# Antibody Fv variants against a Parabasalia ubiquitin family protein

Target (residues unprefixed): MDNLDNQNTQVKEDGQEDGAGTINITITDPQGDEVLFKIKRTAKMRRLFSAYCKRMSVDPDSMRFFHQGERINDDDTPDSLVLKDGAKIDAFVRQVAGAF

Starting Fv (heavy chain H: and light chain L:, each numbered sequentially): VH: EVQLQQSGPELVQPGASVKISCKTSGYDFTYEMMHWVKQSHGKSLEWIGGIYPLTGSASYKQSFKDKATLTVDKSSSTAYMELNSLTSEDSAVYYCATEDFDYWGQGTLVTVSA VL: DILLTQSPAILSVSPGERVSFSCRASQSISDYLHWFQQRINGSPRLLIEYASELQSGIPSRFSGSGSGTDFTLTINSVESEDIADYYCQQGYSPLITFGSGTKLEIK

Structure prediction before any mutation:
């Protein structure tokens, strides 16, 4: 049972304008392993995807990224997707059309 | 506010080693890959490798795999590159840069003289 | 490795003129081409990401275009502060490469 202090004491991540400007995102690879990132909420998602592909040593055209079953476009931002801190993104290997 | 401050110039003899530091501030060092880049006098930029501070995992261009060693100290937000077995071909300016190359250190001149 | 060929090696123009820098990739890199400025004794400075995305704080006289293998950086009215070397860089491959550079001289 929550007491009044717990209900009124939200733990904001940094609690600062700078801290409110970033978000933690987890990318789950095709094997189910998780990779953690922190980016600005205004950053284009293609920056995140480029970082992921570099870290995984794969070309960017070889991967596709989804949030809650919907494909993320390069120009989306955490803000435009209304992502919450700790959001999860699924990474999939690009497939030939019709073989998905 | 993001700053990458590199250690000062080095004048060394052939066969020596040098360790260059890149102290960072103004961003979350742990979650961004740090790149290292070589620029020989009058020549283009050459990517050496990168290191992910959270895990300490480093990757290298093949030609630098036996020349450079990348490390980090997360507690001081500092990246390091050690160059071993120096020759005159290693004389260059060396840069650190953030993952998206939007911030660069000021460069560290390494001069290997006979 | 993906080779980036920049041409010409030197551009010499008068203030106020329009100038274009060419970068050609040895294979398609989509729009994963980035442009940097390096003034004498300075560090590289990111101008443009993804072929055409102007970085914050970069003057609007700079623009970029291209996709695939052929890319162009343009300064529509050159100013004296634009005296620098200009480099393209591809981030398509995990093995990052830079072009050979083009020096801009202003008469």
């Amino acid at each position: 049972m929550d007491n009044l202090d717990n209900q009124n004491t939200q733990v904001k991540e940094d609690g600062q304008e700078d801290g409110a400007g970033t978000i933690n995102i987890t990318i789950t690879d095709p094997q189910g392993d998780e990779v953690l990132f922190k980016i600005k909420r205004t950053a284009k998602m293609r920056r995140l995807f480029s970082a992921y592909c570099k870290r995984m040593s794969v070309d960017p055209d070889s991967m596709r990224f989804f949030h809650q079953g919907e494909r993320i476009n390069d120009d989306d931002t955490p803000d435009s997707l209304v992502l919450k801190d700790g959001a999860k993104i699924d990474a999939f290997v690009r497939q030939v059309a019709g073989a998905f | 506010e993001v700053q990458l401050q590199q250690s000062g110039p080095e004048l060394v003899q052939p066969g020596a080693s040098v360790k260059i530091s890149c102290k960072t501030s103004g961003y979350d060092f742990t979650y961004e890959m740090m790149h290292w880049v070589k620029q020989s006098h009058g020549k283009s930029l050459e990517w050496i490798g990168g290191i992910y501070p959270l895990t300490g995992s480093a990757s290298y261009k093949q030609s630098f795999k036996d020349k450079a060693t990348l490390t980090v100290d997360k507690s001081s937000s500092t990246a390091y590159m050690e160059l071993n077995s120096l020759t005159s071909e290693d004389s260059a300016v060396y840069y650190c840069a953030t993952e998206d190359f939007d911030y660069w250190g000021q460069g560290t001149l390494v001069t290997v003289s006979a | 490795d993906i080779l980036l060929t920049q041409s010409p090696a030197i551009l010499s123009v008068s203030p106020g003129e329009r100038v274009s820098f060419s970068c050609r990739a040895s294979q398609s890199i989509s729009d994963y081409l980035h442009w940097f400025q390096q003034r004498i004794n300075g560090s590289p400075r990111l101008l443009i990401e993804y072929a055409s995305e102007l970085q914050s704080g970069i003057p609007s006289r700079f623009s970029g275009s291209g996709s695939g293998t052929d890319f162009t950086l343009t300064i529509n009215s050159v100013e004296s502060e634009d005296i620098a070397d200009y480099y393209c860089q591809q981030g398509y491959s995990p093995l990052i490469t830079f072009g050979s550079g083009t020096k801009l001289e202003i008469k």

All structures and binding outcomes here are computed predictions, not measurements.

Variant 1. Adding H:D100K (CDR-H3) and L:P94L (CDR-L3) should weaken predicted binding. In the parent sequence, H:D100 forms a salt bridge with R47 and L:P94 rests against S57 and V58. The variant cannot be placed reliably. Lysine may repel R47, and losing proline may loosen CDR-L3, but the effects are not separated. Neither replacement is kept.

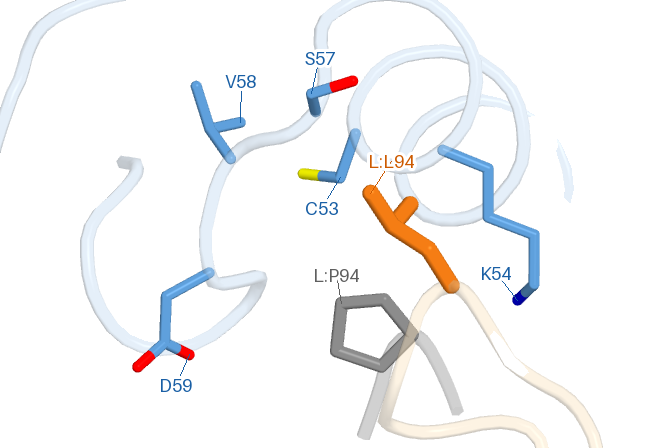
L:P94L beside target K54, S57 and V58, with the old side chain gray, the new one orange and target residues blue. Throughout, dashed lines are the polar contacts of just the one model drawn; the discussion ignores those that don't recur across predictions.

Variant 2. With L:Y50D (CDR-L2) and L:Y92N (CDR-L3), the predicted hold on the target loosens greatly. L:Y50 lies against R46, while L:Y92 covers D59, P60 and D61 and hydrogen-bonds to D61. The variant has no dependable binding geometry, perhaps because small polar groups cannot replace the two rings. The parent sequence stands.

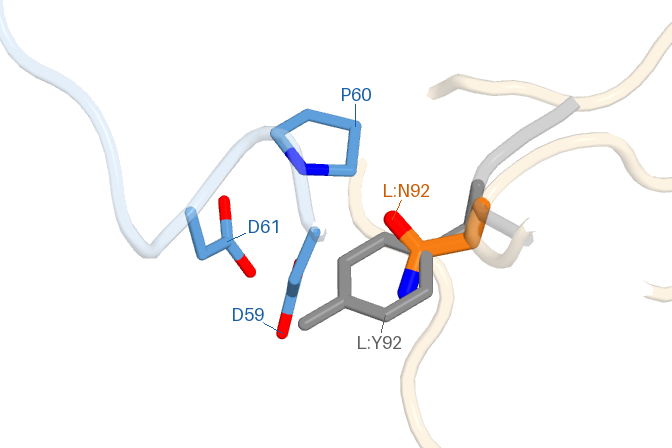
L:Y92N beside target D59, P60 and D61.

Variant 3. With only L:Y50T in place, the binder is predicted to bind far worse. No reliable complex emerges, and the replacement is dropped. This isolates L:Y50 and suggests that R46, on a target helix, needs a broad ring to lie against.

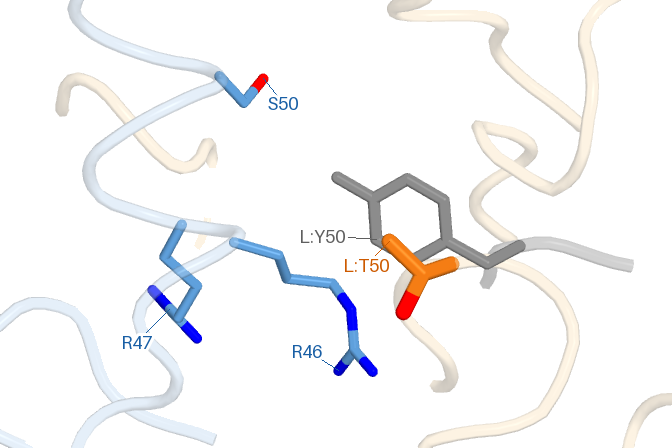
L:Y50T beside target R46, R47 and S50.

Variant 4. The variant with L:Q55L (CDR-L2) and L:Y92K shows improved predicted binding. Either residue at L:55 only grazes R47. L:K92 keeps the tyrosine's contact with P60 and forms salt bridges with D59 and D61; the pose shifts, and L:S30 gains a hydrogen bond to D61. Charge pairing at this acidic patch is a likely explanation, though neither replacement is tested alone. This becomes the parent sequence.

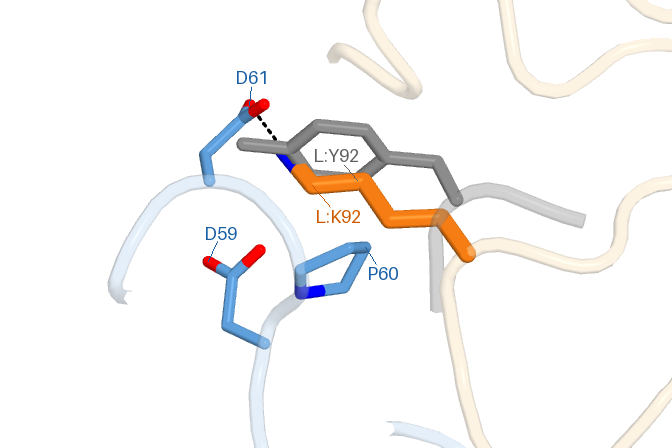
L:Y92K beside target D59, P60 and D61.

Variant 5. Adding H:D100N and L:E53D (CDR-L2) should tighten predicted binding. H:N100 still lies against R47 but gives up the salt bridge. The shorter L:D53 scarcely reaches K44, losing both that salt bridge and an unfavorable approach to the acidic D75. The contacts do not clearly explain the gain. Both replacements are carried forward.

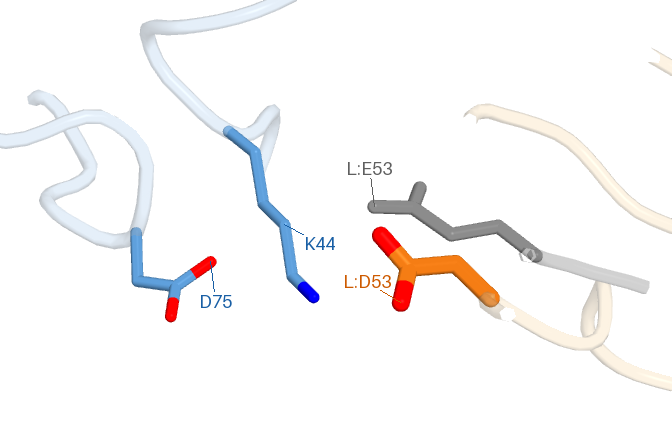
L:E53D beside target K44 and D75.

Variant 6. Provided L:S30L (CDR-L1) is present, the binder's hold is expected to loosen. Leucine touches D61 but cannot supply the serine's hydrogen bond, and the L:K92 salt bridge to D61 also disappears. L:D53 regains K44 while nearing D75. Crowding a carboxylate with a nonpolar group probably accounts for the loss, and serine stays.

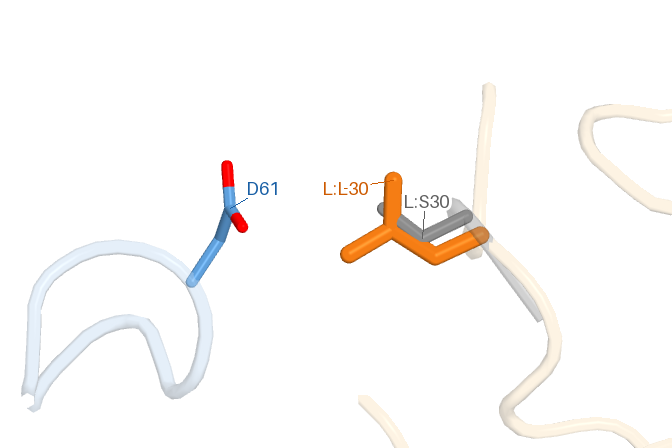
L:S30L beside target D61.

Variant 7. With L:Y32F (CDR-L1) and L:Y50R in place, the binder is expected to bind far worse. The parent tyrosines lie against P60 and R46, respectively, and the variant has no trustworthy pose. Arginine would face like charges at R46 and R47, though the missing L:Y32 hydroxyl may also matter. Both are discarded.

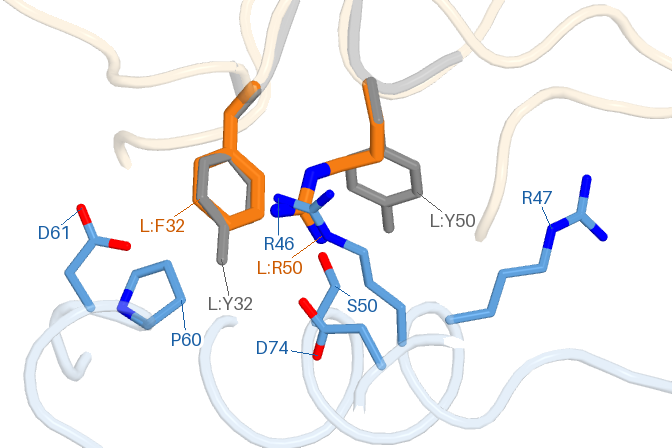
L:Y50R and L:Y32F, laid onto the parent pose, beside target R46, R47, P60 and D61.

Variant 8. The H:L54D variant (CDR-H2) shows improved predicted binding. Leucine only brushes L36, whereas aspartate forms a salt bridge with R55. The pose shifts and L:D53 pairs with K44, while hydrogen bonds are lost from H:Y52 to R55 and the L36 backbone, and from the H:Y31 backbone to R55. The new charge pairs apparently outweigh these losses. This becomes the parent sequence.

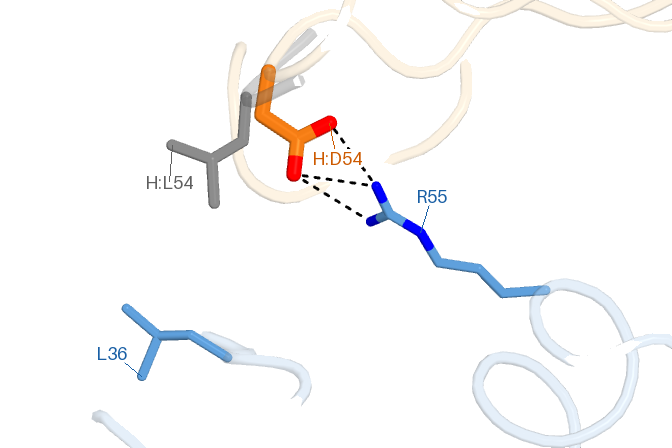
H:L54D beside target L36 and R55.

Variant 9. Adding H:Y52Q (CDR-H2) and H:N100R should make predicted binding much weaker. H:Y52 lies against R55 and H:N100 against R47 in the parent, but the variant cannot be positioned with confidence. Loss of the ring, repulsion between arginines, or both may be responsible. Neither is kept.

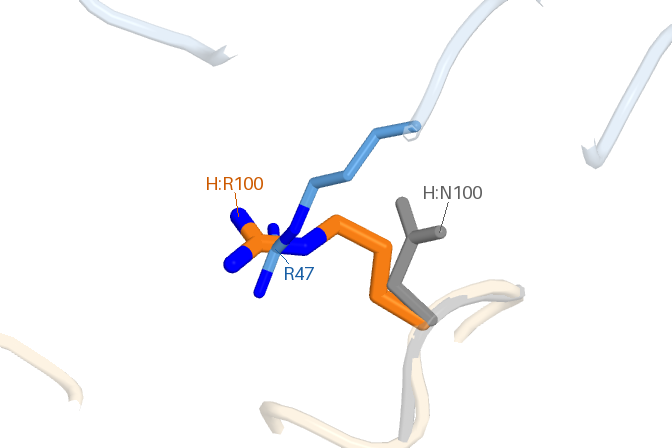
H:N100R, laid onto the parent pose, beside target R47.

Variant 10. With H:T55Q (CDR-H2), the predicted hold stays about the same. Threonine and glutamine both make only glancing contact with R55, consistent with a position at the rim of the interface. The parent sequence is retained.

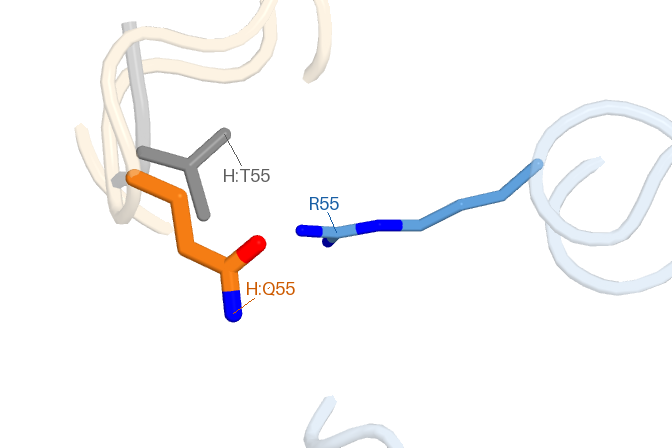
H:T55Q beside target R55.

Variant 11. With the framework replacement L:E49F in place, the binder is predicted to bind far worse. Glutamate forms a salt bridge with R47, and with phenylalanine no reliable complex is found. A bulky neutral ring appears to be a poor substitute for that charge partner, so L:E49 remains.

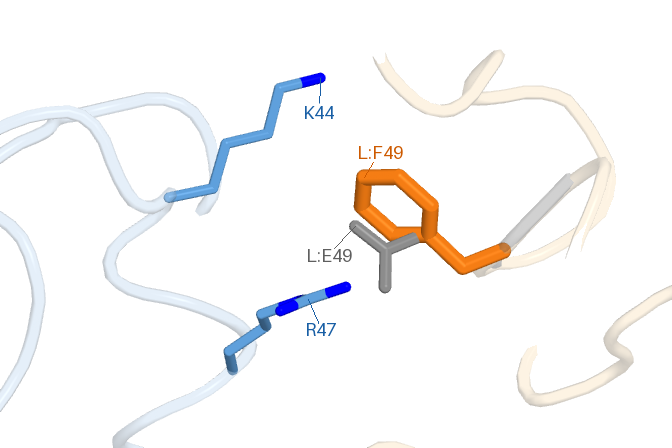
L:E49F, laid onto the parent pose, beside target K44 and R47.

Variant 12. The variant with H:Y52N and L:D31S (CDR-L1) shows reduced predicted binding. The tyrosine's contact with R55 and the aspartate's salt bridge with R46 vanish, and neither new residue holds a lasting contact. H:E99 takes over the R55 salt bridge from H:D54, and L:D53 pairs with R46, but these substitutes seem insufficient. Both replacements are dropped.

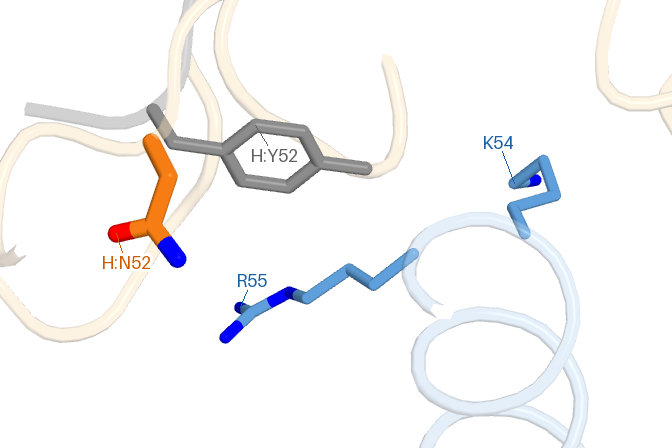
H:Y52N beside target K54 and R55.

Variant 13. Adding the reversion L:D53E should make little difference to predicted binding. Both acids pair with K44 and sit near D75, although glutamate lies more fully against K44. This hints that H:D100N contributed more to variant 5, but the parent has since changed. L:D53 stays.

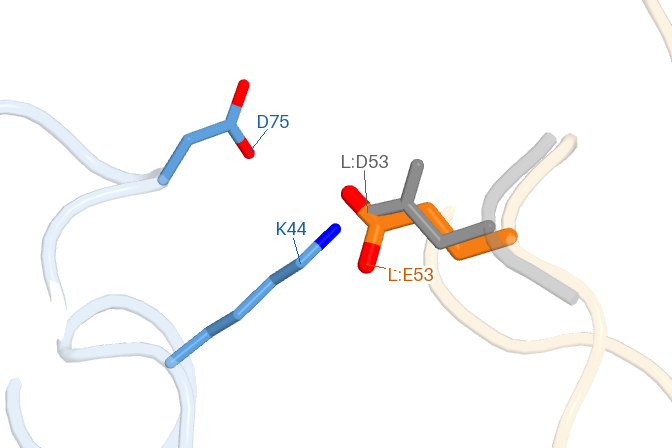
L:D53E beside target K44 and D75.

Variant 14. Provided H:N100E and L:K92Y are present, the hold is expected to loosen. H:E100 touches R47 without forming a salt bridge. L:Y92 keeps the P60 contact but trades the D61 salt bridge for hydrogen bonds to D59 and D61. L:S30 loses its bond to D61, and H:D28 no longer lies against K38. The result fits a preference for lysine at L:92, a neutral residue at H:100, or both. The parent sequence stands.

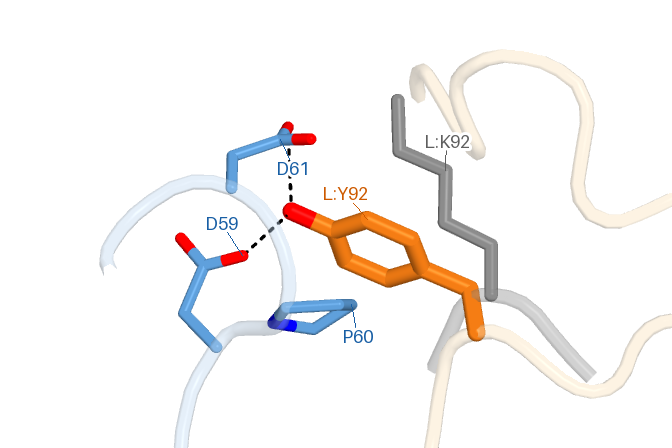
L:K92Y beside target D59, P60 and D61.

Variant 15. With L:Y32I in place, the binder is predicted to bind worse. Isoleucine still touches P60, but the pose shifts. A flat ring may fit the proline better than a branched chain does, although the contacts alone do not show why. Tyrosine is retained.

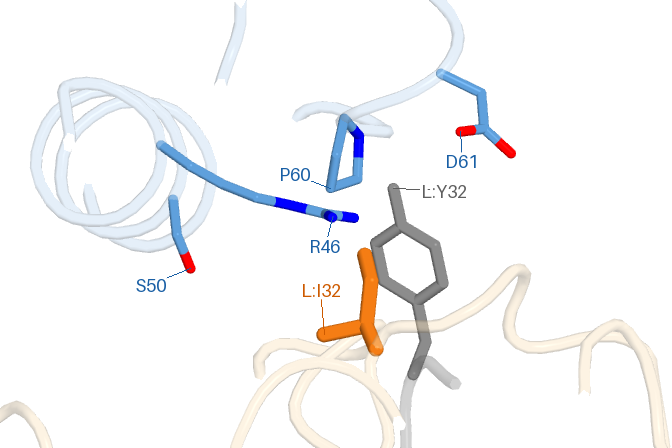
L:Y32I beside target R46, S50, P60 and D61.

Variant 16. The H:Y31F variant (CDR-H1) shows essentially unchanged predicted binding. Either ring covers the strand residues L36, F37 and K38, suggesting that the hydroxyl is dispensable. The pose shifts, and H:D28 loses its close packing with K38. The replacement is not adopted.

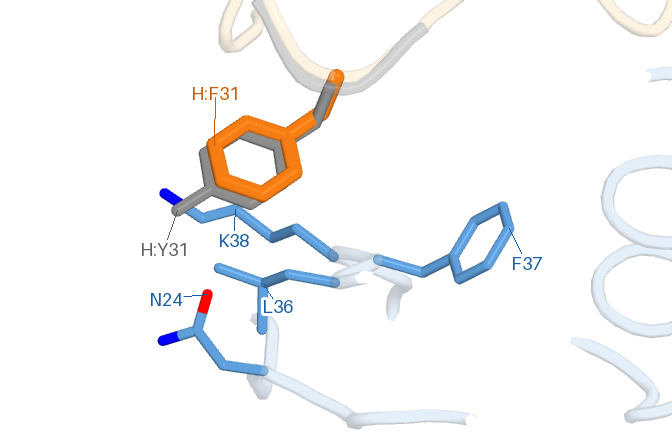
H:Y31F beside target L36, F37 and K38.

Variant 17. Adding H:T55W and L:S30D should make predicted binding much weaker. Where threonine only skims R55, tryptophan lies against both R55 and N3, and the pose shifts. L:D30 replaces the hydrogen bond to D61 with a nearby like charge. Repulsion is a plausible cause, but the tryptophan's bulk may contribute. Neither is kept.

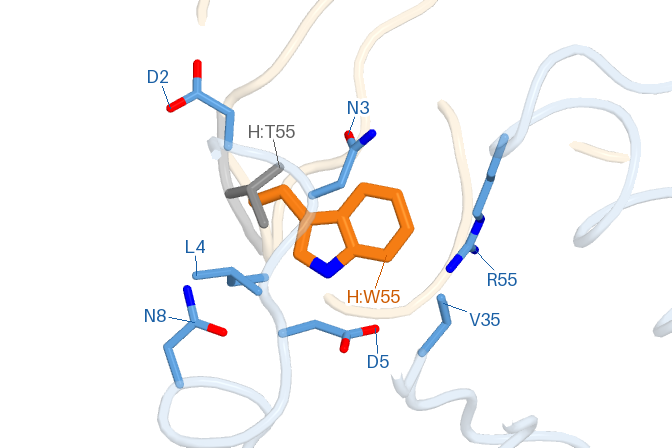
H:T55W, with the parent laid onto the new pose, beside target N3 and R55.

The best design is variant 8, which carries H:L54D, H:D100N, L:E53D, L:Q55L and L:Y92K. It has a confidently modelled interface and is predicted to bind far better than the starting Fv.

Final sequence: VH: EVQLQQSGPELVQPGASVKISCKTSGYDFTYEMMHWVKQSHGKSLEWIGGIYPDTGSASYKQSFKDKATLTVDKSSSTAYMELNSLTSEDSAVYYCATENFDYWGQGTLVTVSA VL: DILLTQSPAILSVSPGERVSFSCRASQSISDYLHWFQQRINGSPRLLIEYASDLLSGIPSRFSGSGSGTDFTLTINSVESEDIADYYCQQGKSPLITFGSGTKLEIK

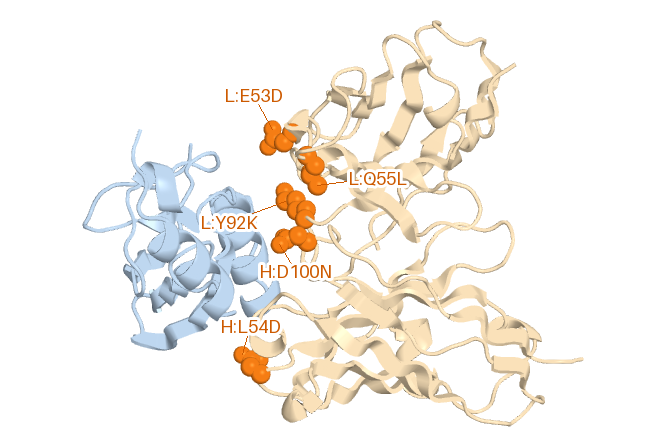
The final complex, with the target pale blue, the binder pale orange and side chains that differ from the start shown as orange spheres.

The predictions favor a binder that meets the target's basic residues with both acids and aromatic rings. R46 lies against L:Y50 and pairs with L:D31; R47 pairs with L:E49 and H:D102; R55 lies against H:Y52 and pairs with H:D54. L:Y50 and L:E49 have the clearest support, since a single replacement of either is very costly. H:100 does well as a neutral asparagine, and either acid serves at L:53 opposite K44.

At the acidic patch from D59 to D61, the favored arrangement is lysine at L:92, a small hydrogen-bond donor at L:30 and tyrosine at L:32 against P60. The strand from L36 to K38 accepts tyrosine or phenylalanine at H:31, with H:D28 pairing with K38. K54 is held by L:I96 and the L:G91 backbone.

The predictions argue against losing the rings at L:50 or L:32, removing the acid at L:49, or placing leucine beside D61. Basic residues facing R46 or R47, an acid at L:30 and smaller residues at H:52 also accompany weaker predicted binding, although each appears only alongside another replacement.